# Substitutions in a minibinder against ribonuclease P protein

The target is the ribonuclease P protein component from Enterococcaceae.

Target sequence: MKKAYRIKKEKEFQQIIENKQSFANRNFIVYVYESPENTHFRVGLSVGKKVGNAVTRNYVKRLIRTSLYDMKGMIQPNYNIVLIARPQVINLSLEEVKKNIVHVFKLANLMK

Starting binder: QIEVDIDNGRYLGAIILIDDETDKILAEYPLYSVKNAEEVIKKAEEFAKKYGVSPDEIEVFLIKLD

The predicted pose of the binder on its target:
Amino acid sequence: MKKAYRIKKEKEFQQIIENKQSFANRNFIVYVYESPENTHFRVGLSVGKKVGNAVTRNYVKRLIRTSLYDMKGMIQPNYNIVLIARPQVINLSLEEVKKNIVHVFKLANLMK
Amino acid sequence: QIEVDIDNGRYLGAIILIDDETDKILAEYPLYSVKNAEEVIKKAEEFAKKYGVSPDEIEVFLIKLD
């Protein structure tokens, strides 16, 4: 994912989380925040300690970023998103990660 | 057991109660500018007590701030 797609600022994360528009499936939690000015979606990732050690967490982050890159054209542009990996994500292949992101994004009305 | 991974820096995130059977989010408590694991654990334990659940039923996520 390009740097422009990343959420970096503390206040941006805070706005998204405090908005409490959140959805989950077995593998992911997603928070959404409408941002009408966006030309493309923006996303912040969280992969916690229960997923595994630092090597494992970085690997999971890479799978998620690859998945989001592959589907970027299918994601609604007017949203800022926080995407959180639940511990069970460690058991997933790349294809399963993609499918589960699509699923939770559909619950959150993030897919075109 | 509530486990959090806080090293150097400030974090934000949330404490979340999710229904094990439906994966529906039942309650959430935002965390702002937290610096140590003990603070987060204490808040998560209070949250679990408020909702009458075991601390093991609580999910915590954190994002490191710059």
């Amino acid at each position: 994912m390009k740097k422009a797609y990343r959420i970096k600022k503390e206040k941006e994360f805070q706005q998204i989380i405090e908005n409490k528009q959140s959805f989950a499936n077995r593998n992911f939690i997603v928070y959404v925040y409408e941002s009408p000015e966006n030309t493309h979606f923006r996303v912040g990732l969280s992969v916690g300690k229960k997923v595994g050690n630092a090597v494992t967490r970085n690997y999971v982050k890479r799978l998620i970023r690859t998945s989001l890159y592959d589907m970027k054209g299918m994601i609604q542009p007017n949203y800022n998103i926080v995407l959180i990996a639940r511990p069970q994500v460690i058991n997933l292949s790349l294809e399963e990660v993609k499918k589960n992101i699509v699923h939770v994004f559909k619950l959150a009305n993030l897919m075109k | 057991q509530i486990e959090v991974d806080i090293d150097n820096g400030r974090y934000l995130g949330a404490i979340i109660l999710i229904d094990d059977e439906t994966d529906k989010i039942l309650a959430e408590y935002p965390l702002y500018s937290v610096k140590n694991a003990e603070e987060v654990i204490k808040k998560a334990e209070e949250f679990a007590k408020k909702y009458g659940v075991s601390p093991d039923e609580i999910e915590v996520f954190l994002i490191k701030l710059d």

All structures and binding outcomes here were computed, not measured.

## Trial 1: E28->Q

Binder E28, in the second strand, lay against target K20 and Y31 and hydrogen-bonded to S22 and Y31. Predicted affinity increased, and this variant became the working design. Q28 kept those contacts and added a hydrogen bond to the backbone of target K20. The likely reason is that an amide can donate to a backbone carbonyl, which a carboxylate cannot.

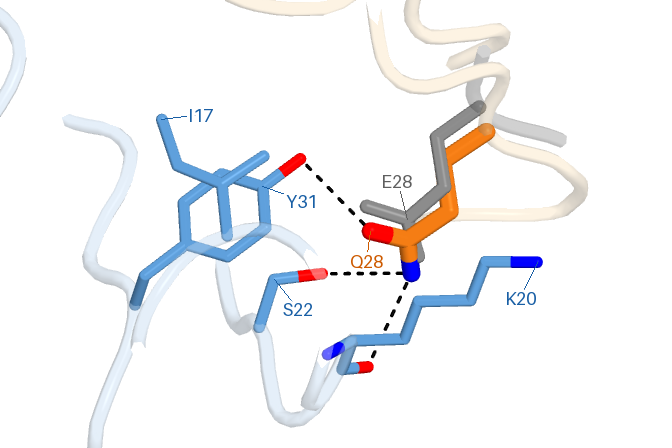
E28->Q near target K20, S22 and Y31, with the old side chain gray, the new one orange and target residues blue. These views use one predicted model apiece and draw its polar contacts as dashes; the discussion ignores those that don't recur across predictions.

## Trial 2: Y32->F

In the same strand, binder Y32 touched target Q14 and E18 and hydrogen-bonded to E18. Predicted affinity decreased sharply, and the variant could not be placed reliably on the target. Phenylalanine lacks only the hydroxyl, so this polar site may need more reach or polarity than a bare phenyl ring offers.

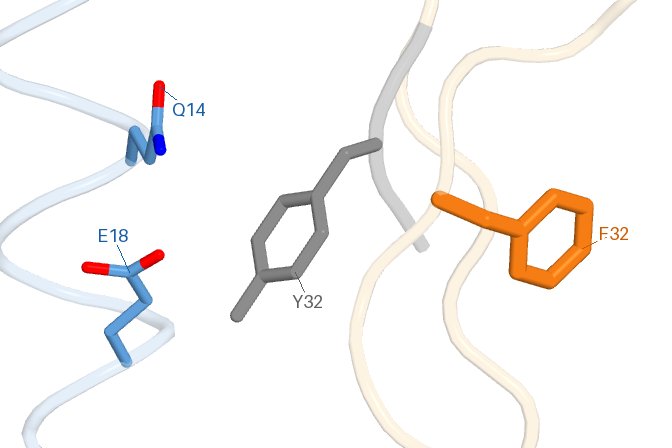
Y32->F near target Q14 and E18, with the designs superimposed.

## Trial 3: I63->R

Binder I63, in the third strand, rested on target F13. The substitution brought a large decrease in predicted affinity. R63 still reached F13, but backbone hydrogen bonds from binder D20 to target R26 and binder L62 to target S46 disappeared. A long, charged side chain probably fitted this hydrophobic spot poorly and disturbed the neighboring backbone.

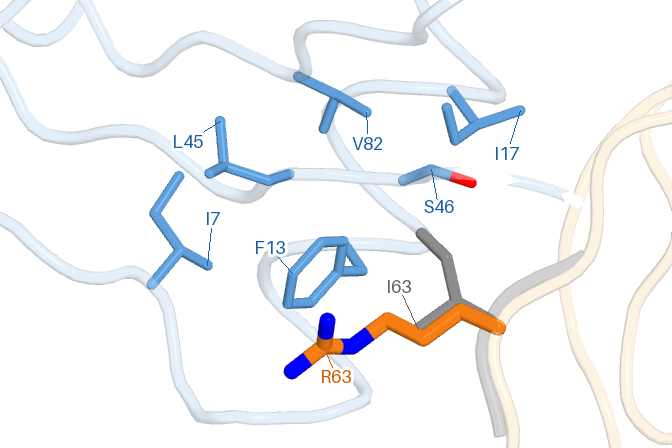
I63->R among target I7, F13, I17 and S46.

## Trial 4: A14->L + I16->V + Q28->S

In the first strand, binder A14 grazed target I17 and Y31, while I16 lay against I29 and Y31. Binder Q28 bonded to target K20, S22 and Y31. Predicted affinity decreased steeply. L14 gained a firmer contact with Y31, V16 lost its own, and S28 kept only the Y31 hydrogen bond. Serine was plausibly too short to span all three partners, although no single substitution can be blamed.

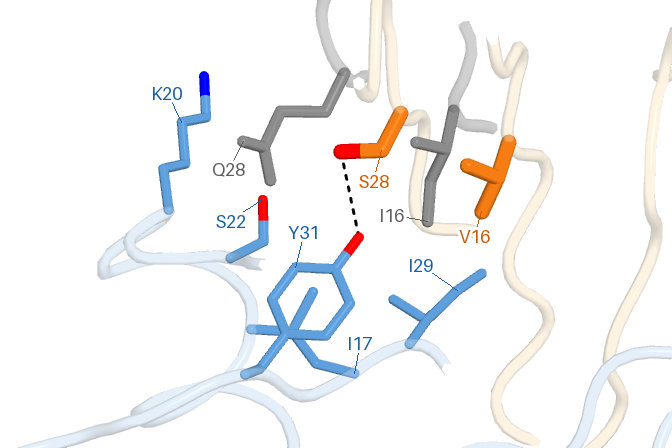
Q28->S and I16->V near target K20, S22, I29 and Y31.

## Trial 5: L12->V

Binder L12, in the first strand, sat against target F13. With valine, predicted affinity decreased. V12 touched both F13 and I17, so local contacts did not explain the result. More distant contacts with target K50 and R26 were lost, perhaps because the shorter side chain changed how the binder settled.

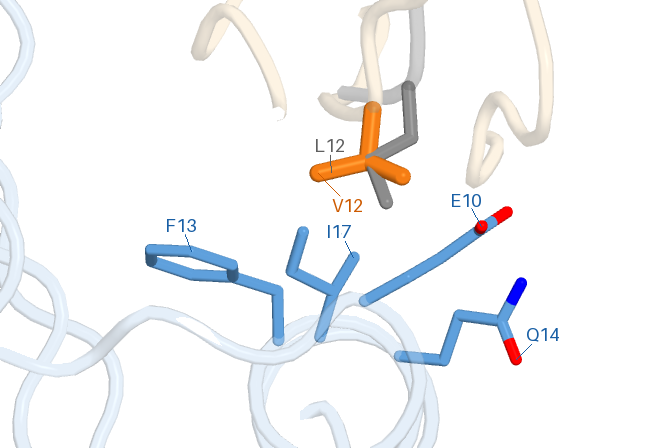
L12->V beside target F13 and I17.

## Trial 6: R10->L

Binder loop residue R10 formed a salt bridge with target E10. Predicted affinity decreased. L10 found no lasting partner, and a new salt bridge between binder D5 and target R57 apparently did not compensate. The acidic E10 seems to favor a long, positive side chain opposite it.

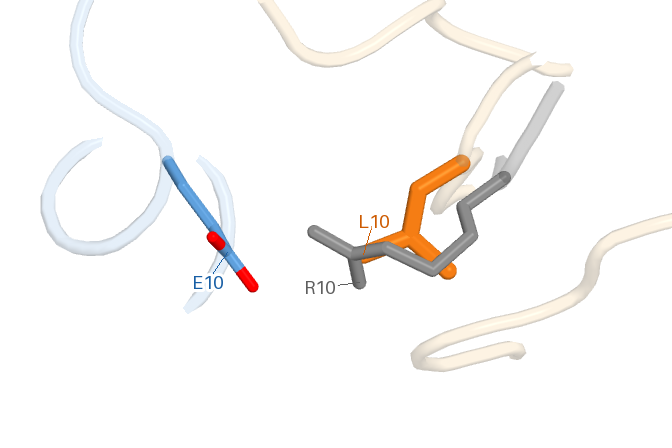
R10->L opposite target E10.

## Trial 7: E59->M

Binder E59, in the third strand, paired its charge with target R86. Predicted affinity was essentially unchanged, and the substitution was not kept. M59 lay against target I29 instead, and binder Y32 lost its hydrogen bond to target E18. The new hydrophobic contact may have offset these polar losses.

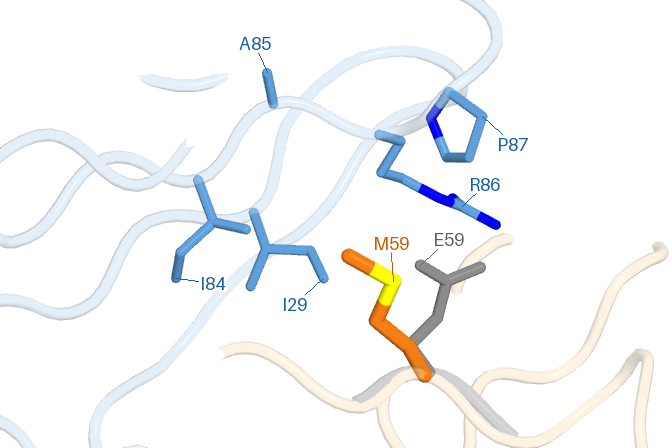
E59->M near target I29 and R86.

## Trial 8: D23->Y

Binder loop residue D23 touched target N25 and R26, hydrogen-bonded to the R26 backbone and made salt bridges with R26 and R86. Predicted affinity increased, and Y23 joined the working design. It kept contact with N25 and R26 without those polar bonds, while binder I18 traded target R86 for A24. A broad ring against this target loop may be worth more than salt bridges that compete with water.

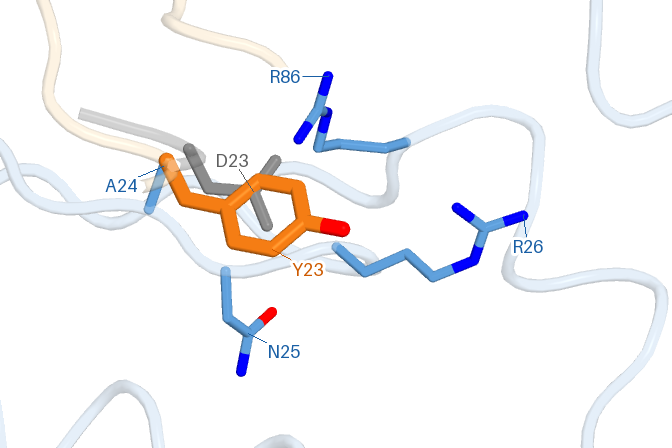
D23->Y near target A24, N25, R26 and R86.

## Trial 9: S33->N

Binder S33, in the second strand, had no persistent contact with the target. Predicted affinity held steady, so serine stayed. N33 found no partner either, as expected for a polar swap outside the interface.

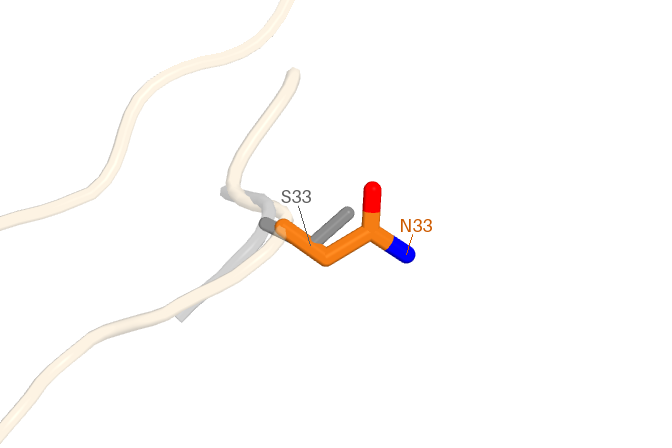
S33->N, with no target residue close enough to draw.

## Trial 10: D5->E + I6->M + I16->L

Binder loop residue D5 touched target K49, its neighbor I6 made no lasting contact, and I16 rested on target I29 and Y31. Predicted affinity increased, and all three substitutions entered the working design. E5 still touched K49, M6 stayed off the target, and L16 only brushed I29 and Y31. Binder I18 regained target R86, while binder E3 drew away from K50. These small shifts neither explained the gain nor singled out a substitution.

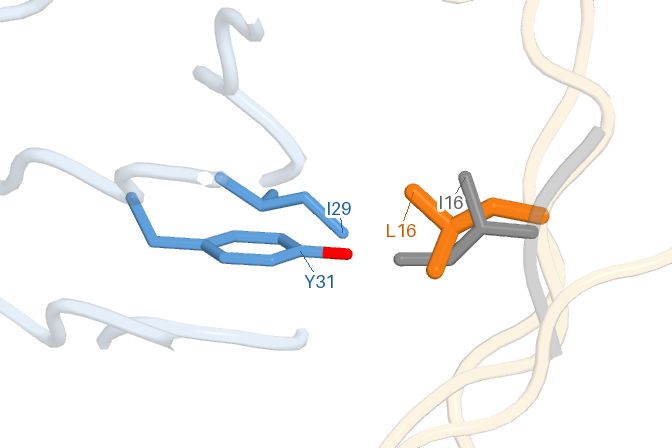
I16->L beside target I29 and Y31.

## Trial 11: E5->D + S33->D + L65->V

Binder E5 touched target K49, S33 had no regular partner, and L65, near the C terminus, lay against target E10. There was little change in predicted affinity, and none was kept. D5 and V65 preserved the contacts, and D33 made none. Both loop positions seemed to tolerate shorter side chains of similar chemistry.

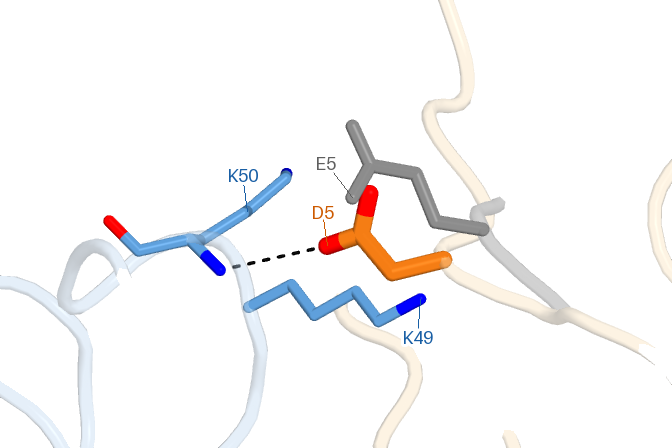
E5->D near target K49 and K50.

## Trial 12: R10->Y + I18->L + I25->H

Binder R10 paired with target E10. Binder I18, in the first strand, touched target A24, I29 and R86, and loop residue I25 covered S22, F23 and A24. A large decrease in predicted affinity followed. Y10 lost its partner, L18 kept only I29, and H25 kept only S22, now with a hydrogen bond. Binder Q28 also lost its bonds to target K20 and S22. Perhaps H25 competed for S22, but any of these losses could have contributed.

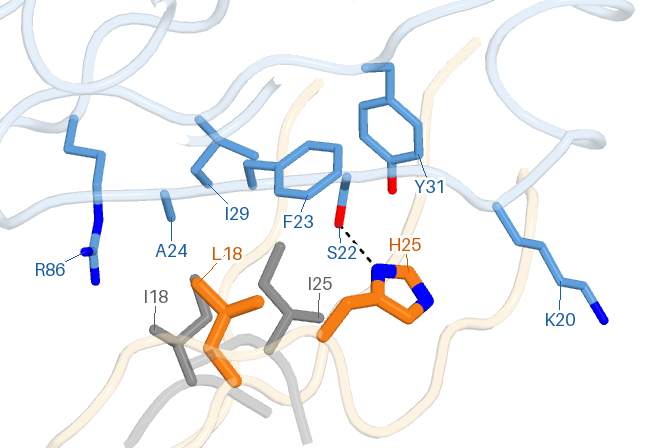
I25->H and I18->L near target S22, F23, A24, I29 and R86.

## Trial 13: Y32->F

In the working design, binder Y32 now touched target E10 and Q14 and hydrogen-bonded to E10. Predicted affinity again decreased sharply, with no dependable placement of the binder. The same result in two backgrounds strengthened the inference that a plain phenyl ring does not suit this acidic patch.

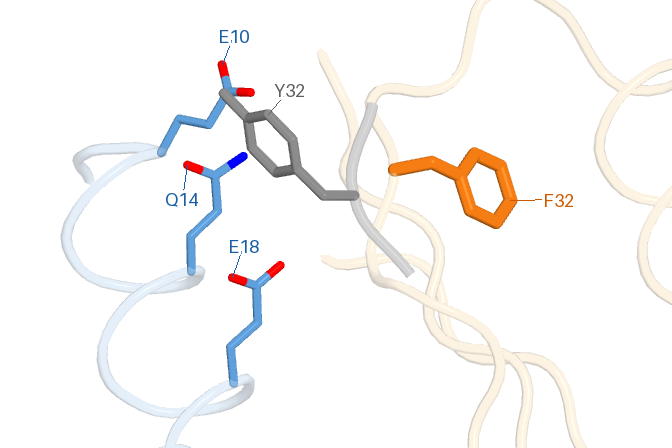
Y32->F near target E10, Q14 and E18.

## Trial 14: E3->K + E5->W + L62->T

Binder E3 grazed target K50, E5 touched K49, and L62, in the third strand, made a backbone hydrogen bond to target S46. Predicted affinity stayed about level, and the working design was retained. K3 still grazed K50, W5 lay against both lysines, and T62 preserved the bond. Negative charge at binder positions 3 and 5 appeared dispensable, though opposing effects could have cancelled.

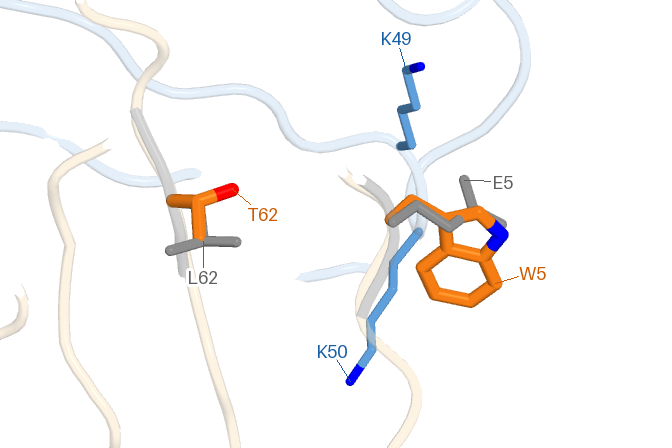
E5->W and L62->T, with target K49 and K50.

## Trial 15: Y29->E

Binder Y29, in the second strand, had no stable target contact. Predicted affinity barely moved, and tyrosine stayed. E29 also made none, although binder E59 gained contact with target R86. Side chains alternate along a strand, so position 29 probably faced away while Q28 and P30 faced the target.

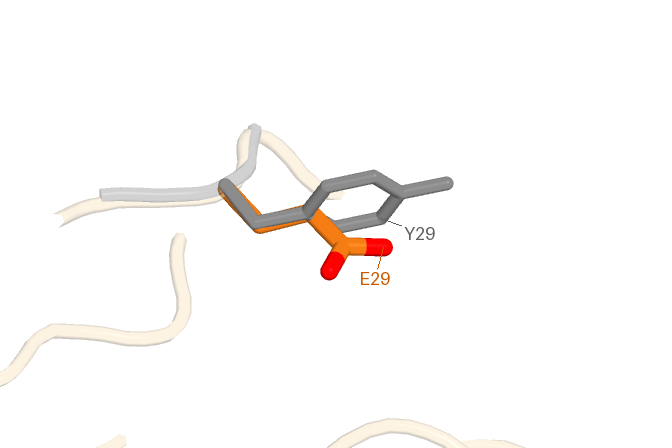
Y29->E, with no target residue within drawing range.

## Trial 16: R10->G + Q28->I + F61->Y

Binder R10 paired with target E10, and Q28 bonded to K20, S22 and Y31. Binder F61, in the third strand, nestled against target I17, Y31 and I84. Predicted affinity decreased greatly, and no trustworthy binding arrangement emerged. Glycine cannot form the salt bridge, isoleucine has no side-chain hydrogen-bonding group, and tyrosine brings a hydroxyl to a largely hydrophobic site. Their separate effects remained unknown.

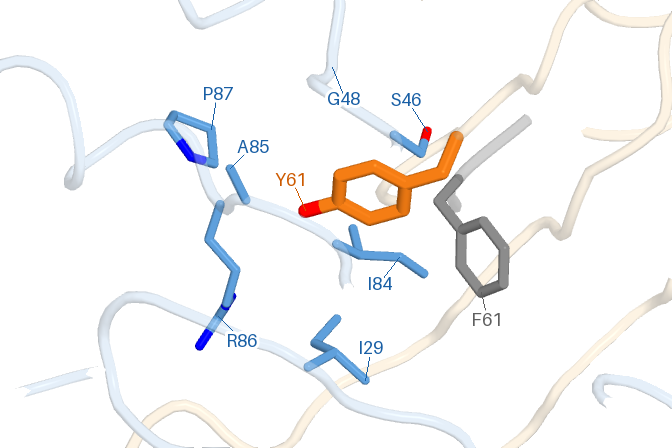
F61->Y near target I29, S46 and I84.

## Trial 17: L62->S

Binder L62 met target S46 through a backbone hydrogen bond. Serine decreased predicted affinity. The bond survived, but binder D7 lost its salt bridge with target K49. Since threonine had been tolerated in trial 14, a branched side chain may help hold this strand and the nearby loop in shape.

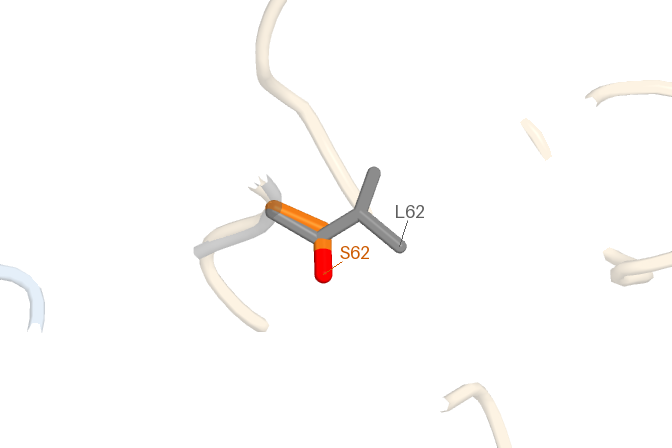
L62->S, with no target residue near enough to show.

## Trial 18: R10->H + L16->Y + F61->Y

Binder R10 paired with target E10, L16 brushed I29 and Y31, and F61 sat against I17, Y31 and I84. The decrease in predicted affinity was large. The binder shifted on the target: H10 and Y16 had no lasting contacts, Y61 moved to target L45, and binder I18 lost A24 and R86. The bulkier tyrosines may have crowded the original site, though losing R10 could also have mattered.

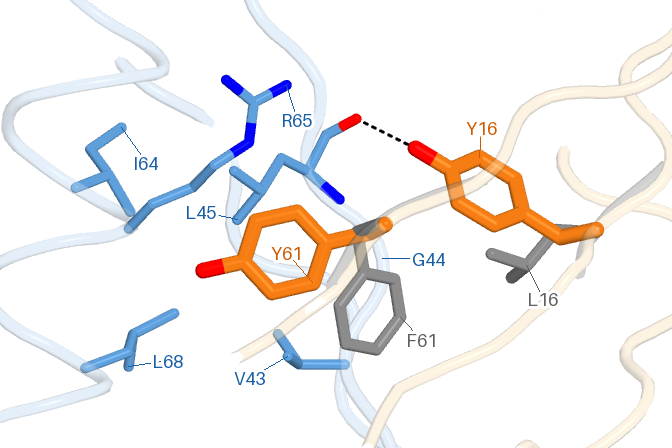
F61->Y and L16->Y with target V43, L45, I64 and L68, with the designs superimposed.

## Trial 19: I25->V + Y32->W + L65->V

Binder I25 covered target S22, F23 and A24, Y32 touched Q14 and hydrogen-bonded to E10, and L65 touched E10. Predicted affinity was about the same, so none was adopted. V25 kept S22 and F23, and V65 kept E10. W32 made no hydrogen bond but spread across target Q14, I17 and E18. Its larger ring may have replaced the hydroxyl's contribution in a way phenylalanine could not.

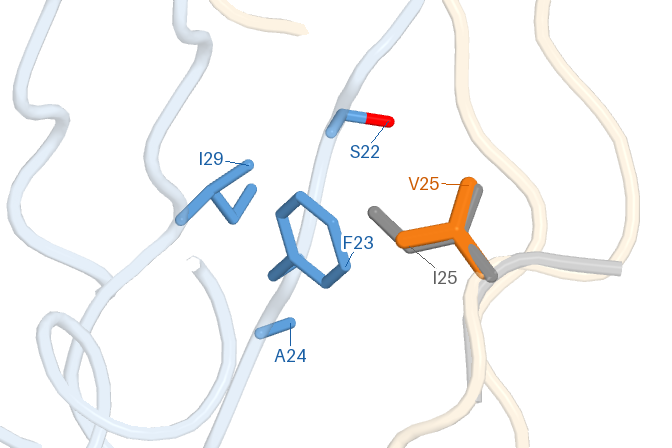
I25->V near target S22, F23 and A24.

## The final design

The best design came from trial 10 and carried D5->E + I6->M + I16->L + D23->Y + E28->Q. Its predicted affinity was far above that of the starting binder, and its interface was modelled with confidence.

Final binder: QIEVEMDNGRYLGAILLIDDETYKILAQYPLYSVKNAEEVIKKAEEFAKKYGVSPDEIEVFLIKLD

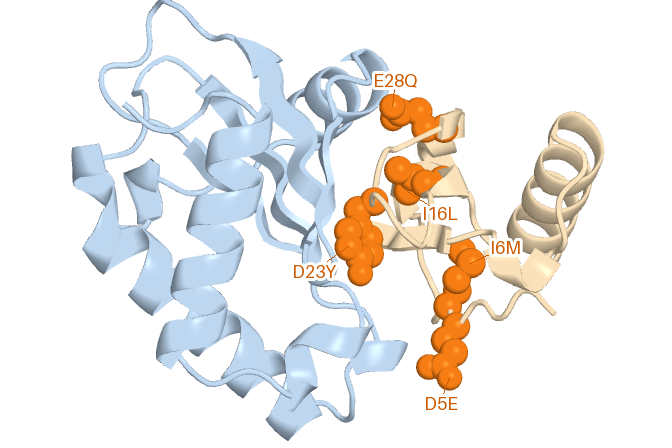
The final complex, with the target pale blue, the binder pale orange and side chains that differ from the start as orange spheres.

## What this target wants from a binder

The predictions favor a hydrophobic center, with binder L12 and I63 on target F13, F61 on I17, Y31 and I84, and I18 and I25 along the surface around A24. Around it, they favor glutamine at binder position 28 for target K20, S22 and Y31, arginine at 10 for E10, and tyrosine at 23 against N25 and R26. Position 32 suits tyrosine or possibly tryptophan, and position 62 appears to need a branched residue as well as its backbone bond to target S46. Positions 3, 5, 29, 33, 59 and 65 were more permissive.

Single substitutions argue against phenylalanine at 32, arginine at 63, valine at 12, leucine at 10 and serine at 62. Tyrosine at 16 or 61, leucine at 18, histidine at 25, and serine or isoleucine at 28 also look unfavorable, but were tested only in combinations. Although the target is rich in basic residues, acidic partners were not automatically favored: both single substitutions that increased predicted affinity replaced an acid with a neutral side chain.